# Designing a minibinder for dihydrofolate reductase

The target is dihydrofolate reductase from Lachnospiraceae.

Target sequence: MILIAAVDSAWAIGKGGRLLVKIPRDQKLFLEETLGKTVIMGRKTFLDLPGQQPLYGRRNIVLSRSPEFAPKGVTVCHSIGEVLREVRELPRDEVFVCGGESIYRDFLPYADSAEITKIDYLYDGDRFFPNLDRDSEWELTRESEEETYFDLPFSFCRYERKSGGMRIE

Starting minibinder: MSLSPAERRARELARRFADEFEGKSVIADVFAQVMRDFLDGEIEAENAWQGGKEFALAMPEEFSEEQRRQLDDAFDAYIEEQR

Predicted starting complex, target first:
């Protein structure tokens, strides 16, 4: 299970339920990493997708406590346990957690790695990814060369959980 | 039964760009498949174009601003008719 996110200098992921910034190079990486695989997200994150449509070419799992939430083309789960059972037989490197804040927090114990795009800027964000640089269970194992989007520096980082993610076998 | 001008234009561009982009890259192949799924009635126009935009943005060298504008205009017109 892989967490995938873009964060600013303070590990912020969004403001007002929306992404801080859209970087085309990061969108391309997200697509390349997740295509043909499984993505897990919260209801709020799904509703912020363009046109409120599932991500094409991926199996979309949305966690929602609302029994009335049933968008077309989506597997709806009502608990963390349901999500974990739904993905139990899948290769763990083919399951991605895409946010938001509560979803990243809830799935952090089960994740093996995190693909983090680090944006070198401080936004006024109100939603956060857990700071892996301050988590002794996690270590930075790869960092790309810095790239820029206009004047916005960013890099791609991989974090790995030292003991691996929890299993539900 | 005749297609509206907007639907006909959206389908024409979907077919043309599916044919144009197939074989150029892995992402281009998936874009072509999104357009064919729309043509085959497997997904609705709104789903096809929102998904297609994701792949088009990932192909800045292959997918020109003019091509993006043509598809955006045609699909927006057709989607609006369905509302």
């Amino acid at each position: 299970m892989i967490l995938i996110a873009a964060v600013d200098s303070a590990w912020a992921i969004g403001k007002g339920g929306r992404l801080l910034v859209k970087i085309p190079r990061d969108q391309k990486l997200f697509l390349e990493e997740t295509l043909g695989k499984t993505v897990i997200m919260g209801r709020k994150t799904f509703l912020d997708l363009p046109g409120q449509q599932p991500l094409y070419g991926r199996r979309n799992i949305v966690l929602s406590r609302s029994p009335e939430f049933a968008p077309k083309g989506v597997t709806v789960c009502h608990s963390i346990g349901e999500v974990l059972r739904e993905v139990r037989e899948l290769p763990r490197d083919e399951v991605f957690v895409c946010g938001g804040e509560s979803i990243y927090r809830d799935f952090l114990p089960y994740a093996d790695s995190a693909e983090i795009t680090k944006i070198d800027y401080l936004y006024d964000g109100d939603r956060f990814f857990p700071n892996l640089d301050r988590d002794s269970e996690w270590e930075l194992t790869r960092e790309s060369e810095e790239e820029t989007y206009f004047d916005l520096p960013f890099s791609f980082c991989r974090y790995e959980r030292k003991s691996g993610g929890m299993r539900i076998e | 039964m005749s297609l509206s001008p907007a639907e006909r234009r959206a389908r024409e561009l979907a077919r043309r760009f599916a044919d144009e982009f197939e074989g150029k890259s892995v992402i281009a192949d998936v874009f072509a498949q999104v357009m064919r799924d729309f043509l085959d009635g497997e997904i609705e126009a709104e789903n096809a174009w929102q998904g297609g935009k994701e792949f088009a943005l990932a192909m800045p060298e292959e997918f020109s601003e003019e091509q993006r504008r043509q598809l955006d205009d045609a699909f927006d017109a057709y989607i609006e008719e369905q509302r």

Every structure and every shift in binding described here comes from calculation, not from experiment.

## The binder's second and third helices and their connecting loop

We begin with Q33P, in the binder's second helix. The starting design is our parent, the best sequence so far, and since the calculation cannot place it reliably on the target, Q33 has no contacts we can trust. The predicted effect is negative, and the placement stays uncertain. Proline lacks a backbone NH for helical hydrogen bonding, so it may distort the helix.

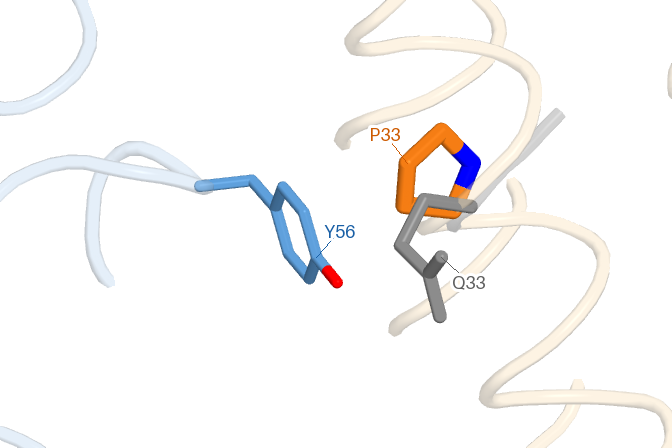
Q33P near target Y56, with the old side chain in gray, the new one in orange and target residues in blue. In every panel, a dashed line is a polar contact in that particular model; the text counts only contacts that most of the models share.

Next comes E54F, in the third helix, where the glutamate likewise has no established partner. This change is predicted to weaken binding. Trading a negative charge for an aromatic ring leaves the docking unresolved, so no contact explains the loss.

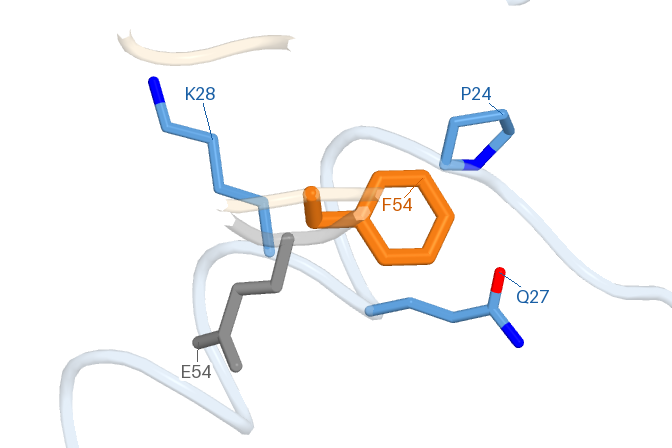
E54F with target P24, Q27 and K28, the old binder superimposed on the new pose.

E44H takes us to the loop between the two helices, to another glutamate with no known contacts. Predicted affinity is essentially unchanged. The binder still has no definite position, and we keep the parent.

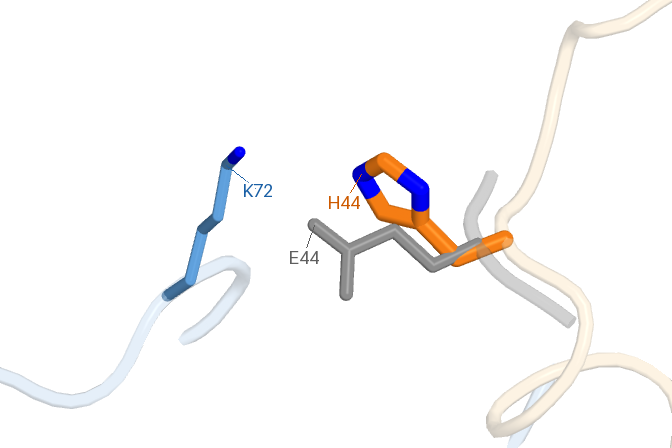
E44H shown with target K72.

N47E puts a charge in place of a neutral amide in the third helix, again with no contacts to go on. The predicted effect is about neutral, and the change is not kept. With neither version reliably docked, a tie says little about what this position needs.

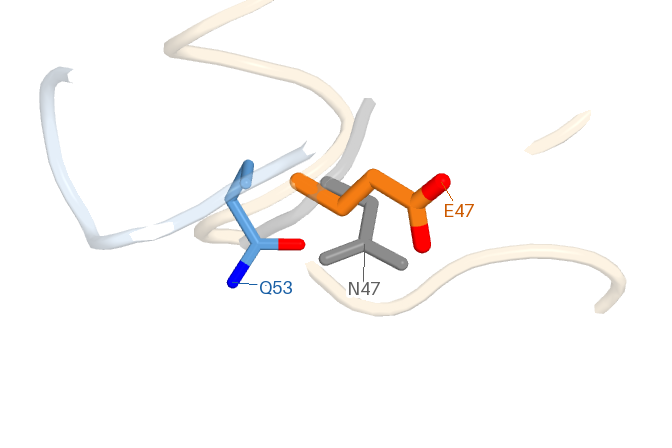
E47 and N47 of the N47E change, shown with target Q53.

Back in the second helix, D37F replaces an aspartate whose partners we cannot assign. Predicted binding is weaker. A large hydrophobic ring could help if it found a patch to cover, but no dependable arrangement emerges.

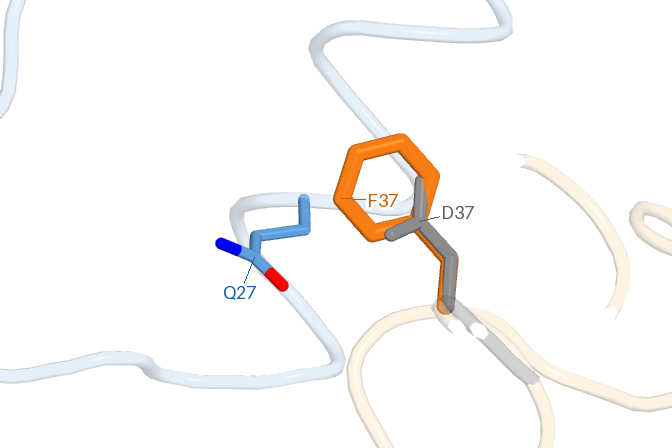
D37F with target Q27, the old binder overlaid on the new pose.

D37W exchanges the same aspartate for a larger ring, one able to donate a hydrogen bond. The design is disfavored by the calculation. Its position remains uncertain, and extra aromatic surface appears to be a poor substitute for the small acid.

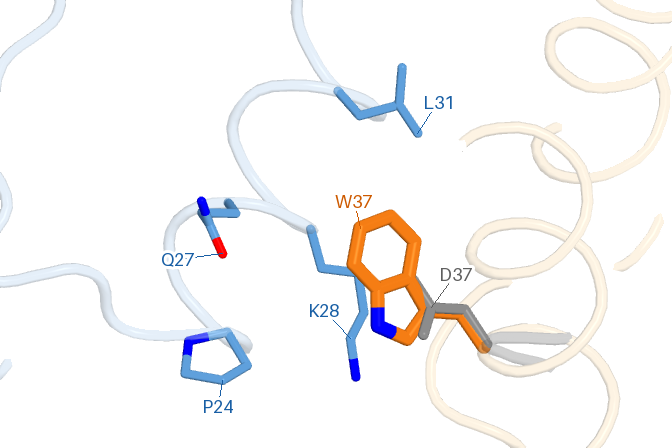
D37W with target P24, Q27, K28 and L31, the old binder overlaid on the new pose.

Now consider A58D, in the third helix, where the alanine has no identifiable contact. Predicted affinity is lower, and the complex is still ill defined. Aspartate suits a helix less well than alanine and is costly to bury, though we cannot tell whether either matters here.

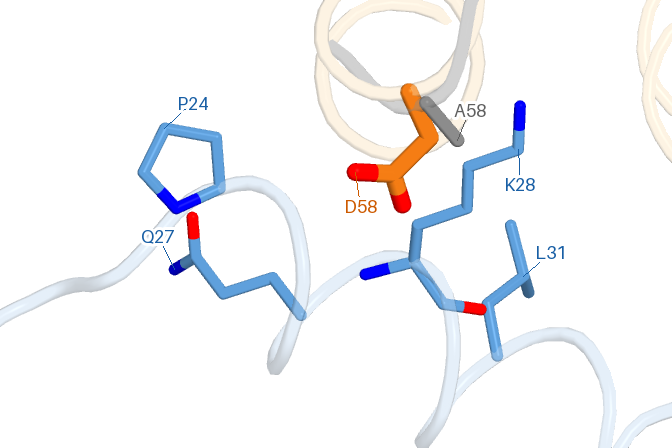
A58D beside target P24, Q27, K28 and L31.

E54T swaps the glutamate at binder position 54, still without a known partner, for a short, branched alcohol. The predicted effect is negative, with no trustworthy docking. Both a large ring and a small polar group fall short here, which suggests that glutamate's charge or reach is useful.

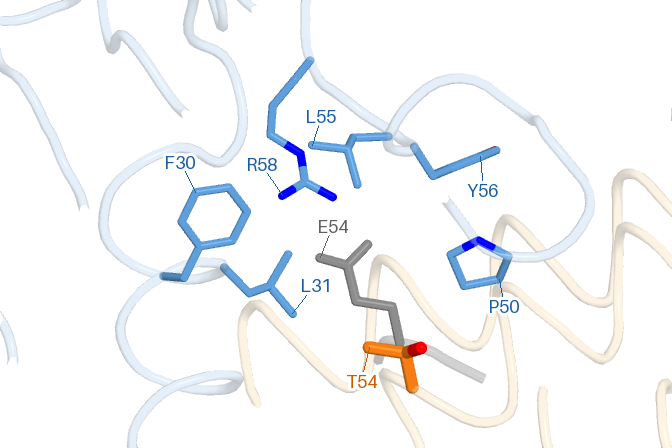
E54T among target F30, L31, P50, L55, Y56 and R58.

With D37H, the second helix's unpaired aspartate becomes a polar ring. Predicted binding is weaker, and the binder again fails to settle in one place. Polarity alone does not seem to stand in for the carboxylate.

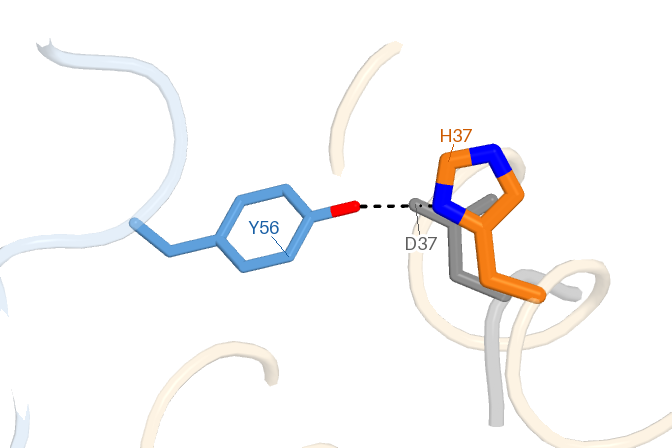
D37H shown with target Y56.

## The face opposite the target's helix

L57D replaces a third-helix leucine, which has no assignable contacts, with a short acid. The change is predicted to strengthen binding, and this design becomes the parent. We now have a credible pose, with the binder against the target helix that carries L31 and the loop that carries Y56. Binder D57 itself only grazes target P24 and Q27, too little to explain the gain. Perhaps an aspartate suits this edge better than a greasy leucine, which could encourage competing arrangements.

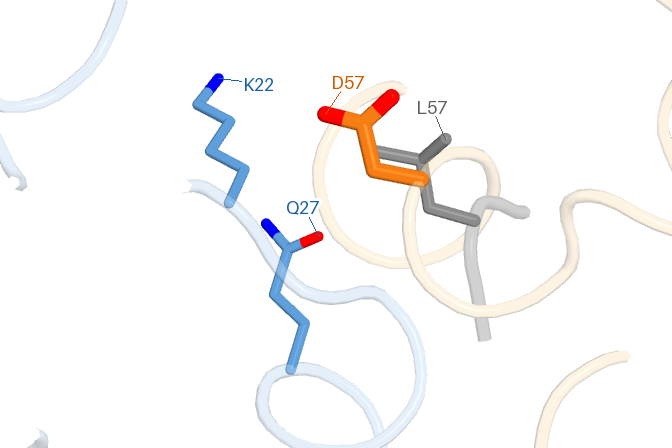
L57D near target K22 and Q27.

On this parent, F55Y adds a hydroxyl to a third-helix ring that rests against target L31, L35 and Y56. Predicted affinity is lower, and the well-defined pose is gone. The likely trouble is that this largely hydrophobic patch has no room for a longer side chain, or no partner for its polar tip.

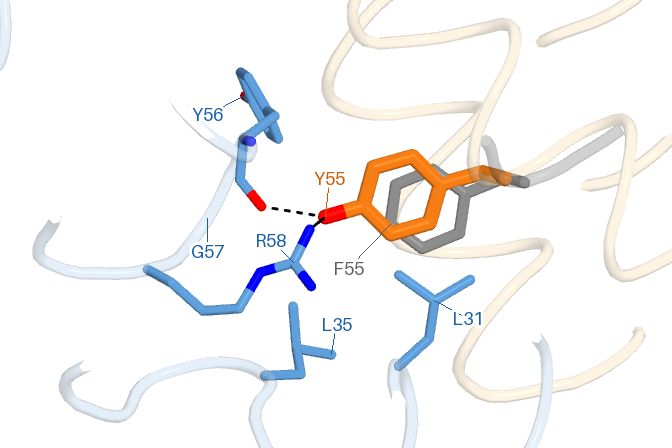
F55Y surrounded by target L31, L35, Y56, G57 and R58.

I27L moves a branch point within a second-helix side chain that lies against target K28, L31 and E32. The calculation favors it, so we carry I27L/L57D forward as the parent. The leucine keeps only the contact with target K28, so added packing is not the explanation. Leucine generally sits more comfortably in a helix than isoleucine, and it may let the two proteins meet with less strain.

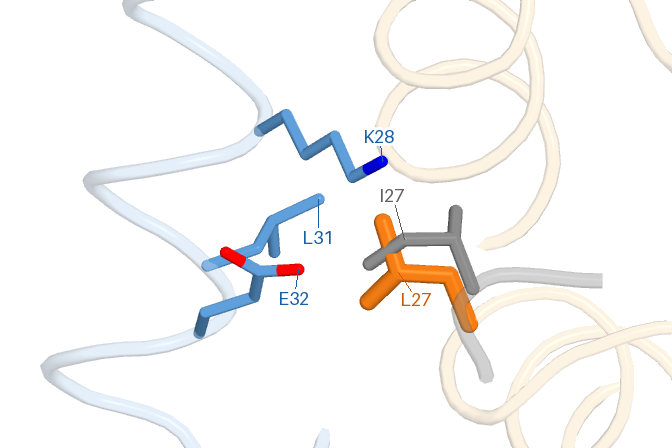
I27L opposite target K28, L31 and E32.

## Along the target loop from P50 to Y56

G51W puts the largest side chain in place of a third-helix glycine that just brushes target Y56. It is predicted to weaken binding.

The tryptophan does make contacts, lying against target Q53 and Y56 and hydrogen bonding to the backbone of target P54. Binder N47 also gains a hydrogen bond to target Q53, and binder L27 reaches target L31 and E32. But binder I43 leaves target Y56, binder E46 leaves target Q53, and binder N47 loses its own bond to the P54 backbone. The ring probably wedges into a close approach and displaces neighbors that already fit.

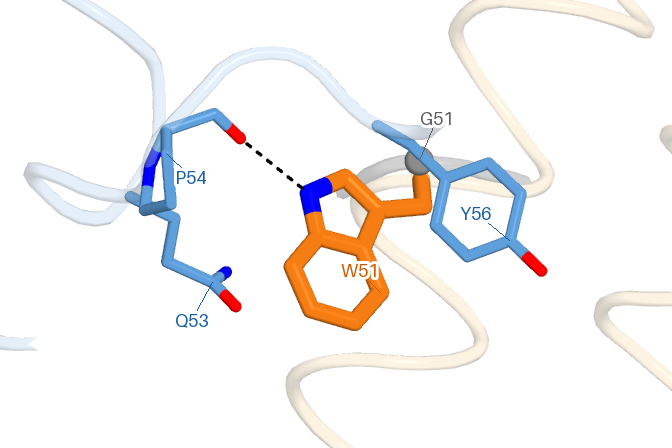
G51W with target Q53, P54 and Y56.

E46W places a tryptophan near the start of the third helix, where the glutamate leans on target Q53. The predicted effect is negative. The ring touches both G51 and Q53 of the target, while binder Q50 loses its contact with that glycine. The new contact seems merely to replace an old one, and this polar stretch of loop may offer little reward for hydrophobic bulk.

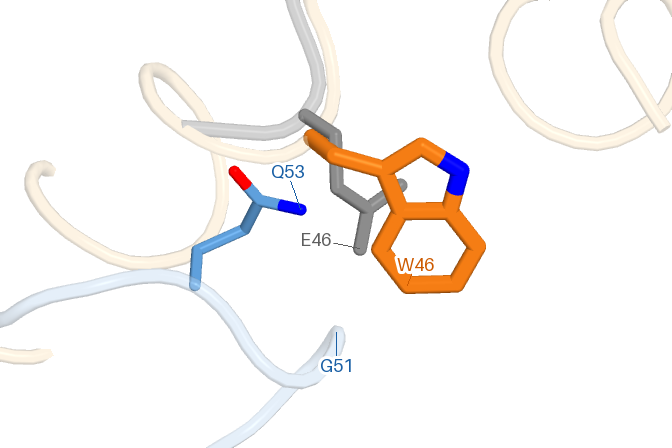
E46W next to target G51 and Q53.

We return to the second helix with D37I. In the present parent, the aspartate forms a hydrogen bond with target Y56. Predicted binding is far weaker, and the binder can no longer be placed with confidence. Isoleucine's side chain cannot make that bond. Phenylalanine, tryptophan and histidine also fare worse than aspartate in the starting sequence, so a compact hydrogen-bond acceptor is probably what this position needs.

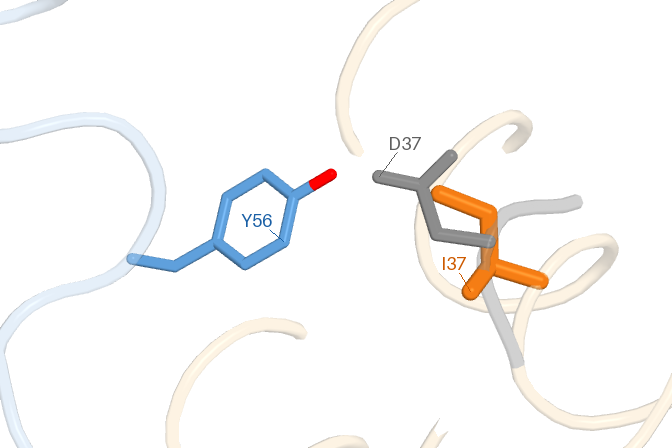
D37I facing target Y56.

I43W enlarges a residue in the binder's loop that nestles against the same tyrosine, target Y56. The calculation disfavors this design. Tryptophan keeps the tyrosine contact, binder L27 picks up target L31, and binder N47 gains a backbone hydrogen bond to target Q53. However, N47 loses its bond to the backbone of target P54, and binder E46 parts from target Q53. We see those same two losses with G51W, which suggests that bulk here shifts the third helix out of its preferred fit along the loop.

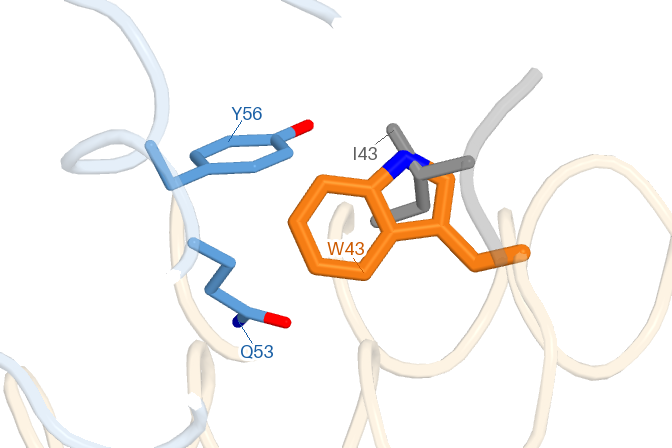
I43W with target Q53 and Y56.

## The third helix opposite target L31 and R58

E54N shortens and neutralizes a glutamate that, in this parent, lies against target L31 and forms a salt bridge with target R58. Predicted affinity is much lower, and no reliable pose survives. Asparagine can make hydrogen bonds, but it has neither the charge to pair with arginine nor glutamate's reach. Phenylalanine and threonine also lack that charge, so all three results are consistent with the salt bridge being an anchor.

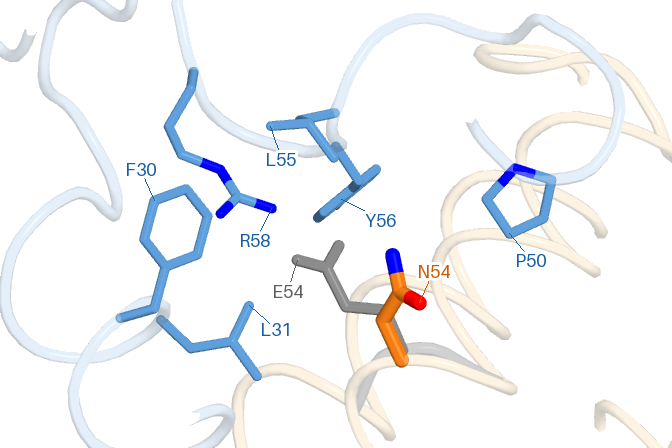
E54N among target F30, L31, P50, L55, Y56 and R58.

Next door, F55V puts a small aliphatic side chain in place of the ring that spans target L31, L35 and Y56. The predicted effect is strongly positive, and we keep the change.

Valine touches only target L31. Binder N47 gains a backbone hydrogen bond to target Q53, this time while holding on to the backbone of target P54. Meanwhile binder E54 loses its contact with target L31, and binder A58 its contact with target Q27. Fewer contacts do not explain the gain, but size may: tyrosine does worse than phenylalanine and valine much better, as we would expect if a ring crowds this spot and keeps the surrounding residues from seating well.

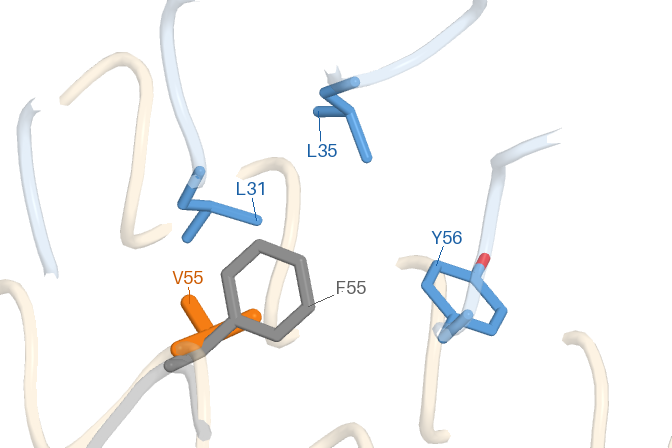
F55V with target L31, L35 and Y56.

## The interface as a whole

The best design overall is I27L/F55V/L57D. Its predicted binding is far stronger than that of the starting design, and its interface is modelled with confidence.

Final minibinder: MSLSPAERRARELARRFADEFEGKSVLADVFAQVMRDFLDGEIEAENAWQGGKEVADAMPEEFSEEQRRQLDDAFDAYIEEQR

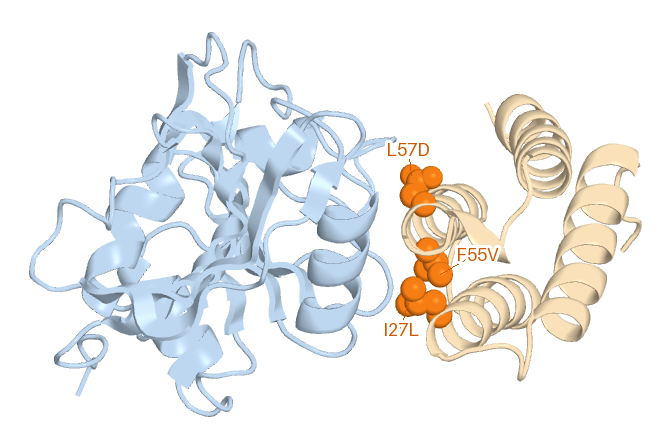
The whole final complex, with the target in pale blue, the binder in pale orange and the side chains that differ from the start as orange spheres.

So what does this target want from a binder? Against its helix and the adjoining L35, the predictions favor modest aliphatic side chains. Binder L27 lies on target K28 and L31, V55 on target L31, V30 on target L35, and A58 on target K28. At binder position 55, valine is preferred to either ring tried. At the edge, position 57 does better as aspartate than as leucine, although it makes no notable contact in the final model.

Along the target's loop, the predictions favor a close fit with specific polar partners. Target Y56 is held by binder V34, D37 and I43, with the aspartate supplying a hydrogen bond, and target R58 pairs with binder E54. These two acids are the clearest ones to preserve, since every replacement tried is disfavored. Binder N47 hydrogen bonds to target Q53 and the backbone of target P54, binder E46 rests on target Q53, and binder Q50 on target P50 and Q53. Positions 30, 34 and 50 are never varied, so their roles rest on the model alone.

The calculations argue against proline at binder position 33, aspartate at 58, and tryptophan at 43, 46 or 51, where the ring displaces existing contacts. They favor keeping both acidic anchors and surrounding them with side chains small enough to let the binder's helices lie close to the target.